# Mutating a nanobody against an RmlD-like protein

The target is an RmlD-like substrate binding domain-containing protein from Methylophilaceae.

Target sequence: MKLDHFKHLFFVSSTRVYGQKTTKILSELDIAEPSDYGGEALMEAETVARQLKDKATILRLSGIYGPNRKRMIQLAQSNPGNWPATNNWSNRIHEEDAARFIVFLMKRIMMNESIEPLYLVTDGVPTKQYDVLTWIRNRLQLTTDTIELPILESGKQLQSVLLNQTGFVLKYPDFTYGYEAIID

Starting nanobody, numbered sequentially along the chain: QVQLVESGGGLVQAGGSLRLSCAASGYISDISTLGWFRQAPGKEREGVAAMLVLFSFPLYADSVKGRFTISRDKGKNTVYLQMDSLKPEDTATYYCAAASGIIILDFYDQWGQGTQVTVSS

Computed backbone of the complex, before any changes:
């Protein structure tokens, strides 16, 4: 790979730009409606990056996890009484797959193949926070008998429509694959 | 502003090893990519290895894959290039470079002074 001859910007944005309250599954095809200062700032930065037109790609990443981001494992090991007060939908992407997707796009550009200006980078398996934490806790052989699910549920569910259309294959297609690789 | 200082170059026999270091100082919180480049006399500068910092993900030129390893010490803000199985063709001045802010793989805006690596046959 010729690292010094590649002229393309990958702007790492966030699914935080999707601030709308909805039960609809959202994707790259939906208008992002940020609802906080961070989401609004990211949308402004995306607009600046798009001024490079075909030399820039926006990547909206969902929650990054992996060997260098073990917060959910630490939370699962903690007292369940200290877990989040709501059982929200959560979305994630393994850190290796996020990097691998960037490399995949780089290779397509170098082969003069078209790419989209925007991708939602998520594994496409929205999962409620407590289901993820309970699964991890079971894998660590810690008790789950006293875990009470919070009544209020919210959060957004995301799909990676354009990413999937590229034929890119996730190494970690859902959180169970990713966390199994970290835990063992 | 980021300052980059390379060290670890020298003369080594073919088949030997060297470890280059690049210490970063200044406003390092914005670094998105750290890379190693090299330039042999009469040749164009070429990328050797890079680290996508956000993902702790290494990239390698095909000519060094399997022989060179990029790594990072988060505590010291230092990136390393371990060079094994060195060949005379690896003789060059090696430069450390950084890209800030957005992930930009070809817009390195901070460069070190370079360190010489000479591989004798």
């Amino acid at each position: 790979m010729k690292l010094d001859h590649f002229k393309h910007l990958f702007f790492v944005s966030s699914t935080r730009v999707y601030g709308q309250k909805t039960t609809k599954i959202l994707s790259e095809l939906d208008i992002a409606e940020p609802s906080d200062y961070g989401g609004e700032a990211l949308m402004e930065a995306e607009t600046v990056a798009r001024q490079l037109k075909d030399k820039a790609t926006i990547l909206r990443l969902s929650g990054i996890y992996g060997p260098n981001r073990k917060r959910m494992i630490q939370l699962a090991q903690s007292n369940p009484g200290n877990w989040p007060a709501t059982n929200n939908w959560s979305n994630r992407i393994h850190e290796e797959d996020a990097a691998r997707f960037i490399v995949f796009l780089m290779k397509r550009i170098m082969m003069n193949e078209s790419i989209e200006p925007l991708y939602l980078v998520t594994d496409g398996v929205p999962t409620k926070q407590y289901d993820v934490l309970t699964w991890i806790r079971n894998r660590l052989q810690l008790t789950t008998d006293t875990i009470e699910l919070p009544i209020l549920e919210s959060g957004k569910q995301l799909q990676s429509v354009l990413l999937n259309q590229t034929g890119f294959v996730l190494k970690y297609p859902d959180f169970t694959y990713g966390y199994e690789a970290i835990i063992d | 502003q980021v300052q980059l200082v390379e060290s670890g170059g020298g003369l080594v026999q073919a088949g030997g090893s060297l470890r280059l270091s690049c210490a970063a100082s200044g406003y390092i919180s914005d670094i998105s990519t750290l890379g190693w480049f090299r330039q042999a006399p009469g040749k164009e500068r070429e990328g050797v290895a890079a680290m996508l910092v956000l993902f702790s993900f290494p990239l390698y030129a095909d000519s060094v894959k399997g022989r060179f390893t990029i790594s990072r010490d988060k505590g010291k803000n230092t990136v390393y290039l371990q060079m094994d199985s060195l060949k005379p063709e690896d003789t060059a001045t090696y430069y450390c470079a950084a890209a800030s802010g957005i992930i930009i793989l070809d817009f390195y805006d901070q460069w070190g002074q370079g360190t010489q690596v000479t591989v004798s046959s």

All structures and binding effects here are computed predictions, and none has been tested by experiment.

## Trial 1: Gly101Phe + Ile104Ala

Both mutations lie in the binder's CDR3 loop. Gly101 has no stable contact with the target, while Ile104 rests against target Leu9.

The result is a large predicted gain, and this variant becomes the running best. Phe101 only grazes target Phe11 and Val12, and Ala104 grazes target His8 and Leu9. In CDR2, binder Phe55 gains contact with target Ile64. These modest changes hardly explain the gain. Replacing a flexible glycine may steady the loop, but neither mutation can be credited alone.

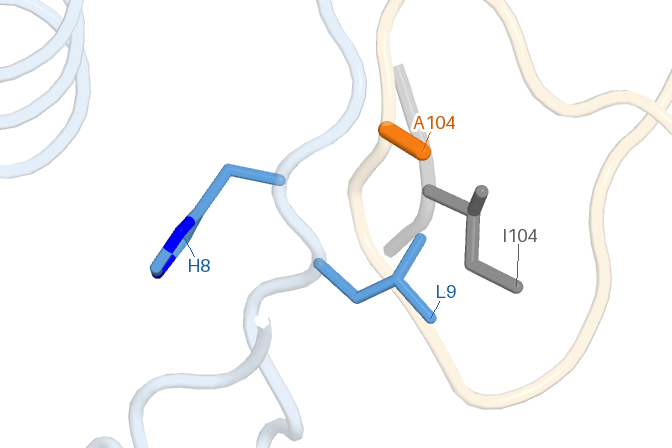
Ile104Ala beside target His8 and Leu9, with the old side chain gray, the new one orange and target residues blue. The close-ups each come from a single predicted structure, whose polar contacts are dashed; some don't hold up in repeat predictions, and the text doesn't count them.

## Trial 2: Leu59Phe + Phe101Tyr

Leu59 in CDR2 lightly touches target Met1, Leu3 and Val103. Binder Phe101 brushes target Phe11 and Val12.

This variant is expected to be a much weaker binder and is dropped. It has no reliable modeled pose, so its contacts are unknown. A ring at 59 may crowd its neighbors, or the hydroxyl at 101 may suit its nonpolar surroundings poorly.

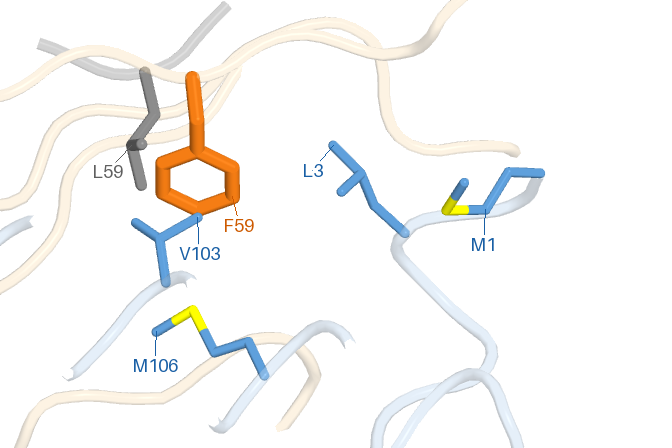
Leu59Phe with target Met1, Leu3, Val103 and Met106.

## Trial 3: Phe57Pro + Leu105Asn

Phe57 in CDR2 lies against Ala99 on a target helix. Leu105 in CDR3 sits among target Leu3, Phe6 and Met106.

A large predicted loss leaves the running best unchanged. The variant cannot be placed on the target with confidence. Proline may distort CDR2, and polar asparagine is probably a poor match for the hydrophobic patch that leucine covers.

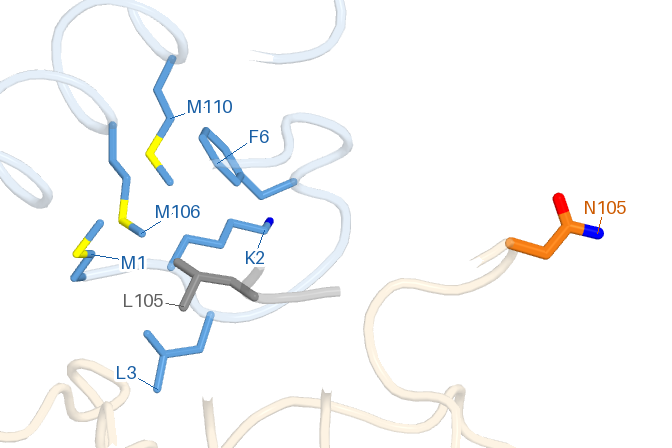
Leu105Asn overlaid on the earlier pose, near target Leu3, Phe6 and Met106.

## Trial 4: Ile103Phe

Ile103 in CDR3 forms a backbone-to-backbone hydrogen bond with Phe10 in a target strand. It also nestles against target Val12 and Ile102.

The mutation is expected to give a much weaker binder and is not kept. Phe103 contacts target Leu9 and Phe11 instead, without the hydrogen bond. Binder Phe55 loses target Ile64, and binder Leu105 loses target Leu3 and Phe6. The ring probably fits isoleucine's space poorly and shifts the wider interface.

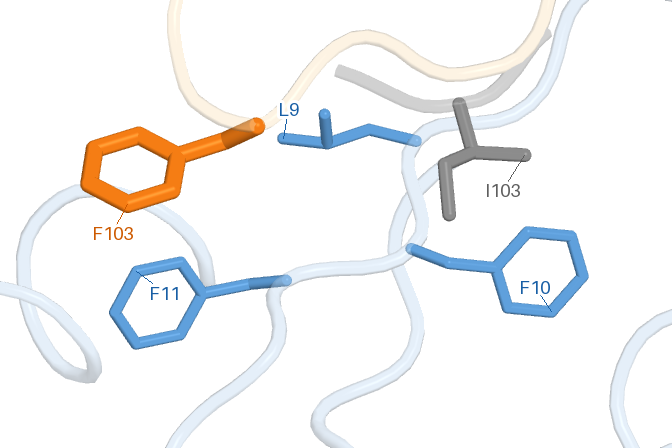
Ile103Phe with target Leu9, Phe10 and Phe11, the old binder overlaid on the new pose.

## Trial 5: Phe57Met + Ala104Asn

Binder Phe57 contacts target Ala99, while binder Ala104 just reaches target His8 and Leu9.

The pair brings a large predicted loss and is discarded. No dependable pose emerges to explain it. Flexible methionine may cover the helix less well than a flat ring, or asparagine may disturb CDR3 beside the target strand.

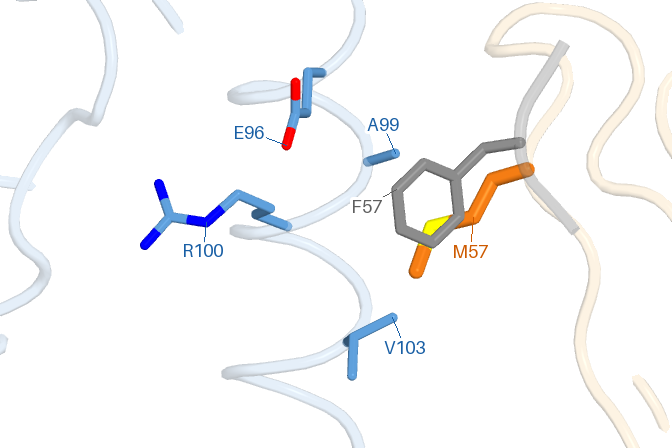
Phe57Met with target Glu96, Ala99, Arg100 and Val103.

## Trial 6: Ile28Thr + Phe57Tyr

Ile28 in CDR1 makes no lasting target contact. Binder Phe57 still rests on target Ala99.

This variant is expected to be a stronger binder and becomes the running best. Tyr57 contacts target Arg100 as well as Ala99, while Thr28 stays out of the interface. Tyrosine keeps the ring and adds a hydroxyl, which may suit this partly charged helix surface. Thr28 could also contribute indirectly, and the trial does not separate the two.

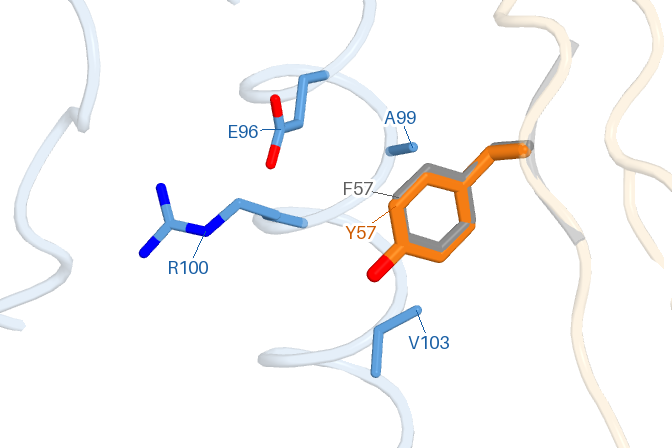
Phe57Tyr with target Glu96, Ala99, Arg100 and Val103.

## Trial 7: Ile103Phe

The mutation now enters the updated running best. Here binder Ile103 has its backbone bond to target Phe10 and lies against target Phe10, Val12 and Ile102.

The predicted loss is again large, so isoleucine stays. Phe103 touches only target Phe10 and lacks the hydrogen bond, and binder Phe55 again loses target Ile64. The repeat supports the inference that the ring is too bulky here.

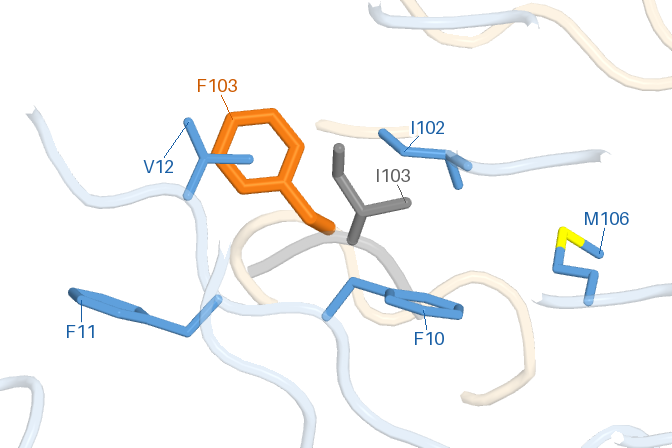
Ile103Phe with target Phe10, Val12 and Ile102.

## Trial 8: Phe55Ile

Phe55 in CDR2 occupies a mostly hydrophobic site formed by target Leu61, Ile64, Glu95, Ala98, Ala99 and Ile102.

The variant is predicted to be a much weaker binder and is set aside. Its placement on the target is uncertain. Hydrophobicity alone is apparently insufficient, and isoleucine, which branches close to the backbone, may fit poorly where a flat ring sits.

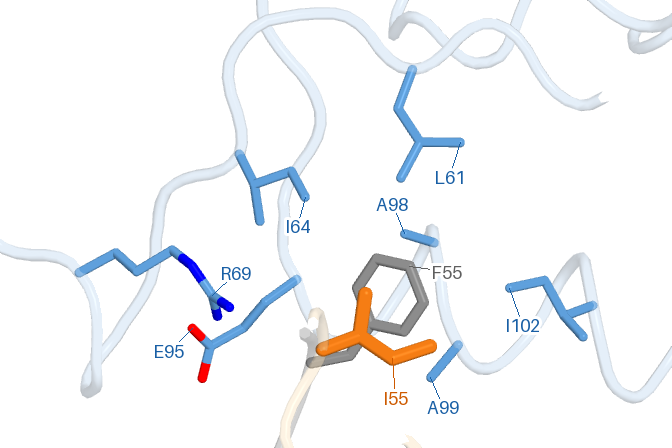
Phe55Ile among target Leu61, Ile64, Glu95, Ala98, Ala99 and Ile102.

## Trial 9: Ser56Leu + Tyr57Gly

In CDR2, Ser56 skims target Asn68, and Tyr57 covers target Ala99 and Arg100.

A large predicted loss follows, and the running best stands. No trustworthy pose is available. Glycine removes the ring and may loosen the loop, while leucine may be too large for serine's place.

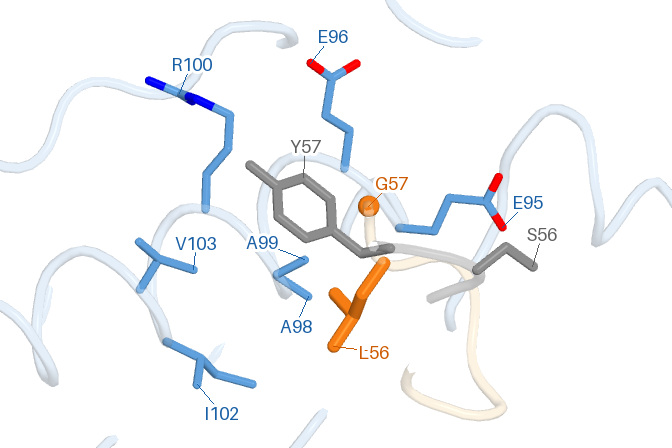
Ser56Leu + Tyr57Gly overlaid on the earlier pose, near target Glu96, Ala99 and Arg100.

## Trial 10: Ile103Phe + Phe107Tyr

Binder Ile103 contacts target Phe10, Val12 and Ile102 and bonds to the Phe10 backbone. Phe107, also in CDR3, has no consistent target partner.

The pair is expected to make a much weaker binder and is dropped. This time Phe103 retains the hydrogen bond and the contacts with target Val12 and Ile102, and Tyr107 reaches target Leu9. However, binder Phe55 loses target Ile64, binder Leu105 loses target Met106, and the salt bridge from binder Asp106 to target Lys7 breaks. Even with the backbone bond intact, a ring at 103 seems to cost contacts elsewhere, though Tyr107 may contribute.

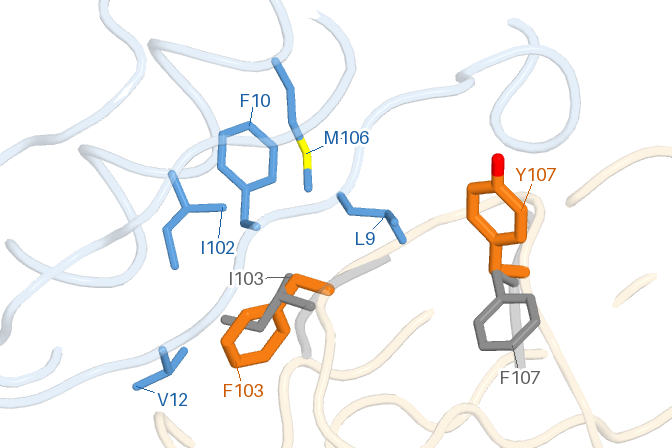
Ile103Phe + Phe107Tyr with target Leu9, Phe10, Val12, Ile102 and Met106.

## Trial 11: Phe55His

Binder Phe55 sits against target Leu61, Ile64, Glu95, Ala98, Ala99 and Ile102. Histidine has a smaller, polar ring.

The mutation yields a predicted gain and joins the running best. His55 hydrogen-bonds to target Glu95 and lies against Glu95 and Glu96. Binder Leu54 leaves target Val12 and gains Ile64 and Ala98, while binder Leu52 gains target Ile102. The likely benefit is a division of labor: histidine engages the acidic edge while nearby leucines take over the hydrophobic site.

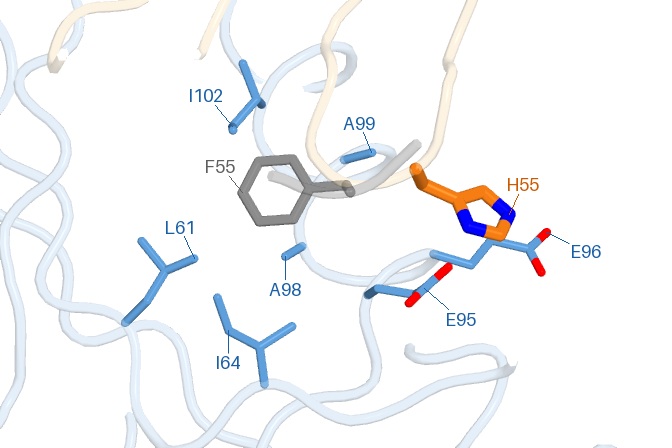
Phe55His with target Ile64, Glu95, Glu96, Ala98 and Ile102.

## Trial 12: Ile102Asp

The binder's own Ile102, in CDR3, leans on target Leu9.

Aspartate produces a large predicted loss and is not carried forward. The complex cannot be modeled reliably. A short, charged side chain probably gives up hydrophobic contact and is costly to strip of water beside a leucine.

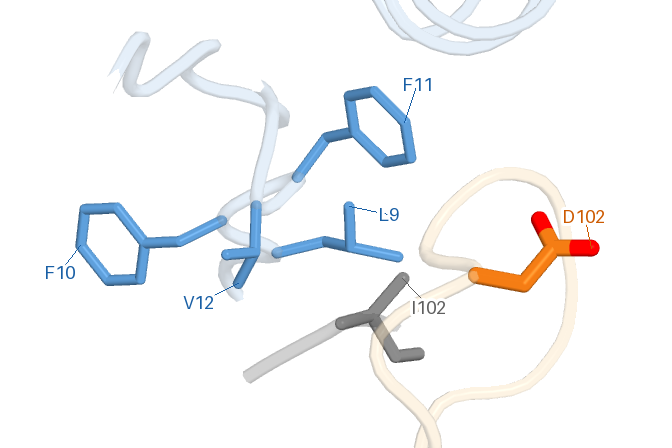
Ile102Asp overlaid on the earlier pose, beside target Leu9, Phe10, Phe11 and Val12.

## Trial 13: Leu54Tyr + His55Tyr

Leu54 in CDR2 contacts target Leu61, Ile64, Ala98 and Ala99, and its backbone hydrogen-bonds to target Arg69. Binder His55 engages target Glu95 and Glu96.

This variant is expected to be a much weaker binder, so the running best holds. Tyr54 keeps the Arg69 bond but moves to target Val12. Tyr55 takes the hydrophobic site, without the hydrogen bond to target Glu95. The backbone bond with target Met1 passes from binder Asp62 to Tyr60, and binder Tyr57 and Ala104 gain contact with target Arg100 and Leu9, respectively. These additions apparently fail to offset losing the leucine and histidine arrangement, although the contacts do not fully explain so large a loss.

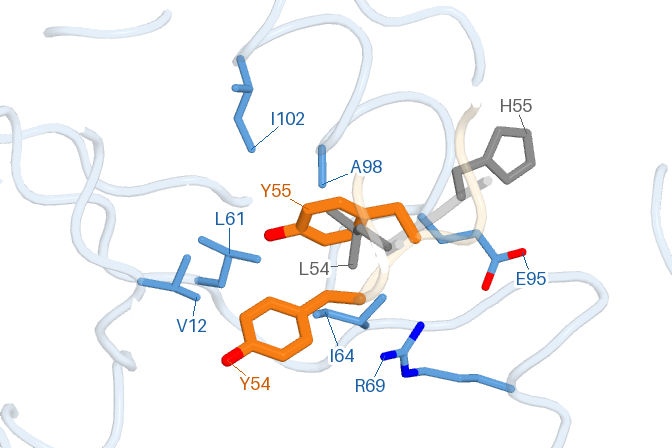
Leu54Tyr + His55Tyr with target Val12, Leu61, Ile64, Arg69 and Glu95.

## Trial 14: Leu54Val + Leu105Arg

Binder Leu54 fills the site around target Ile64 and Ala98. Binder Leu105 covers target Leu3, Phe6 and Met106.

The outcome is a large predicted loss, and neither mutation is kept. The binding geometry is unresolved. Valine may be too short for its site, and arginine would bring a charge into a nonpolar patch.

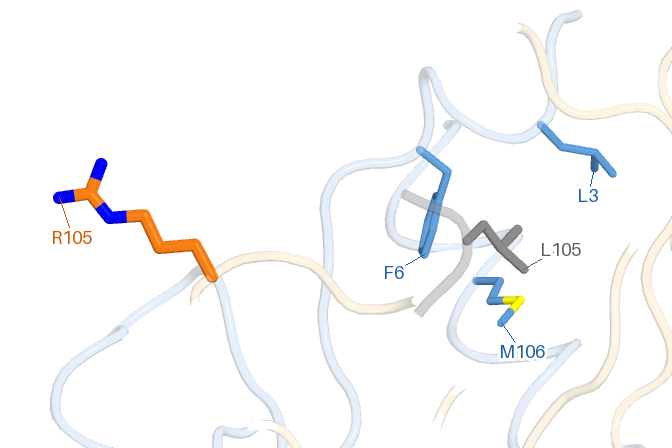
Leu105Arg overlaid on the earlier pose, with target Leu3, Phe6 and Met106.

## Trial 15: Leu59Tyr + Leu105Ser

Binder Leu59 now rests on target Met106. Binder Leu105 shares that partner and also contacts target Leu3 and Phe6.

A much weaker binder is predicted, and the variant is discarded. It has no convincing pose. Tyrosine may crowd the helix, or small, polar serine may leave the patch uncovered.

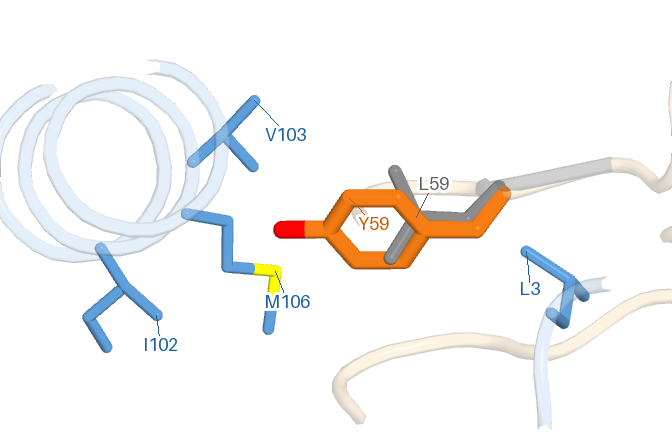
Leu59Tyr overlaid on the earlier pose, with target Leu3, Ile102, Val103 and Met106.

## The final design and what the predictions favor

The overall best is the design from trial 11, carrying Ile28Thr + Phe55His + Phe57Tyr + Gly101Phe + Ile104Ala. It is expected to be a much stronger binder than the start, and its interface is modeled with confidence.

Final sequence: QVQLVESGGGLVQAGGSLRLSCAASGYTSDISTLGWFRQAPGKEREGVAAMLVLHSYPLYADSVKGRFTISRDKGKNTVYLQMDSLKPEDTATYYCAAASFIIALDFYDQWGQGTQVTVSS

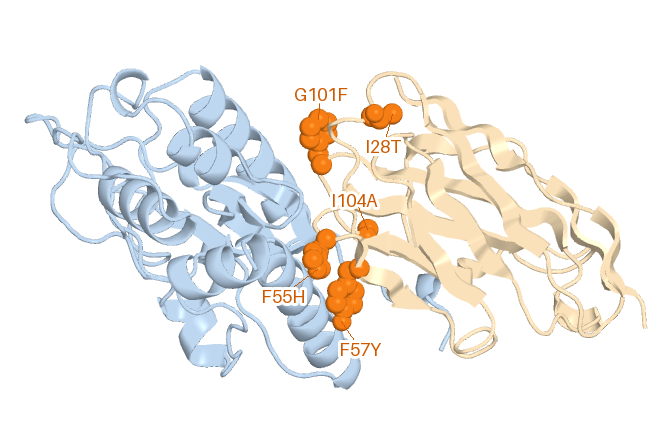
The final complex, with the target pale blue, the binder pale orange and side chains that differ from the start as orange spheres.

The predictions favor a CDR3 that runs along the target strand, with backbone bonds from binder Phe101 to target Val12 and from binder Ile103 to target Phe10. Aliphatic side chains suit binder positions 102, 103 and 105, which cover target Leu9, Val12 and the Leu3, Phe6 and Met106 patch, respectively. Binder Asp106 adds a salt bridge to target Lys7.

In CDR2, they favor leucine at 54 in the site around target Ile64, histidine at 55 bonding to target Glu95, and an aromatic ring at 57 over target Ala99 and Val103. Binder Leu52 and Leu59 extend the hydrophobic contact along that helix. Framework residues hold the target's N-terminus, with Asp62 at target Met1, Glu46 at target Lys2, and Phe37 and Gly47 at target Asp4, though no trial tests them.

The clearest changes to avoid are Ile103Phe, Ile102Asp and Phe55Ile, each a large predicted loss on its own. The predictions also disfavor polar residues at 105, rings at 59, nonaromatic residues at 57, and valine or tyrosine at 54, but that evidence comes only from paired mutations.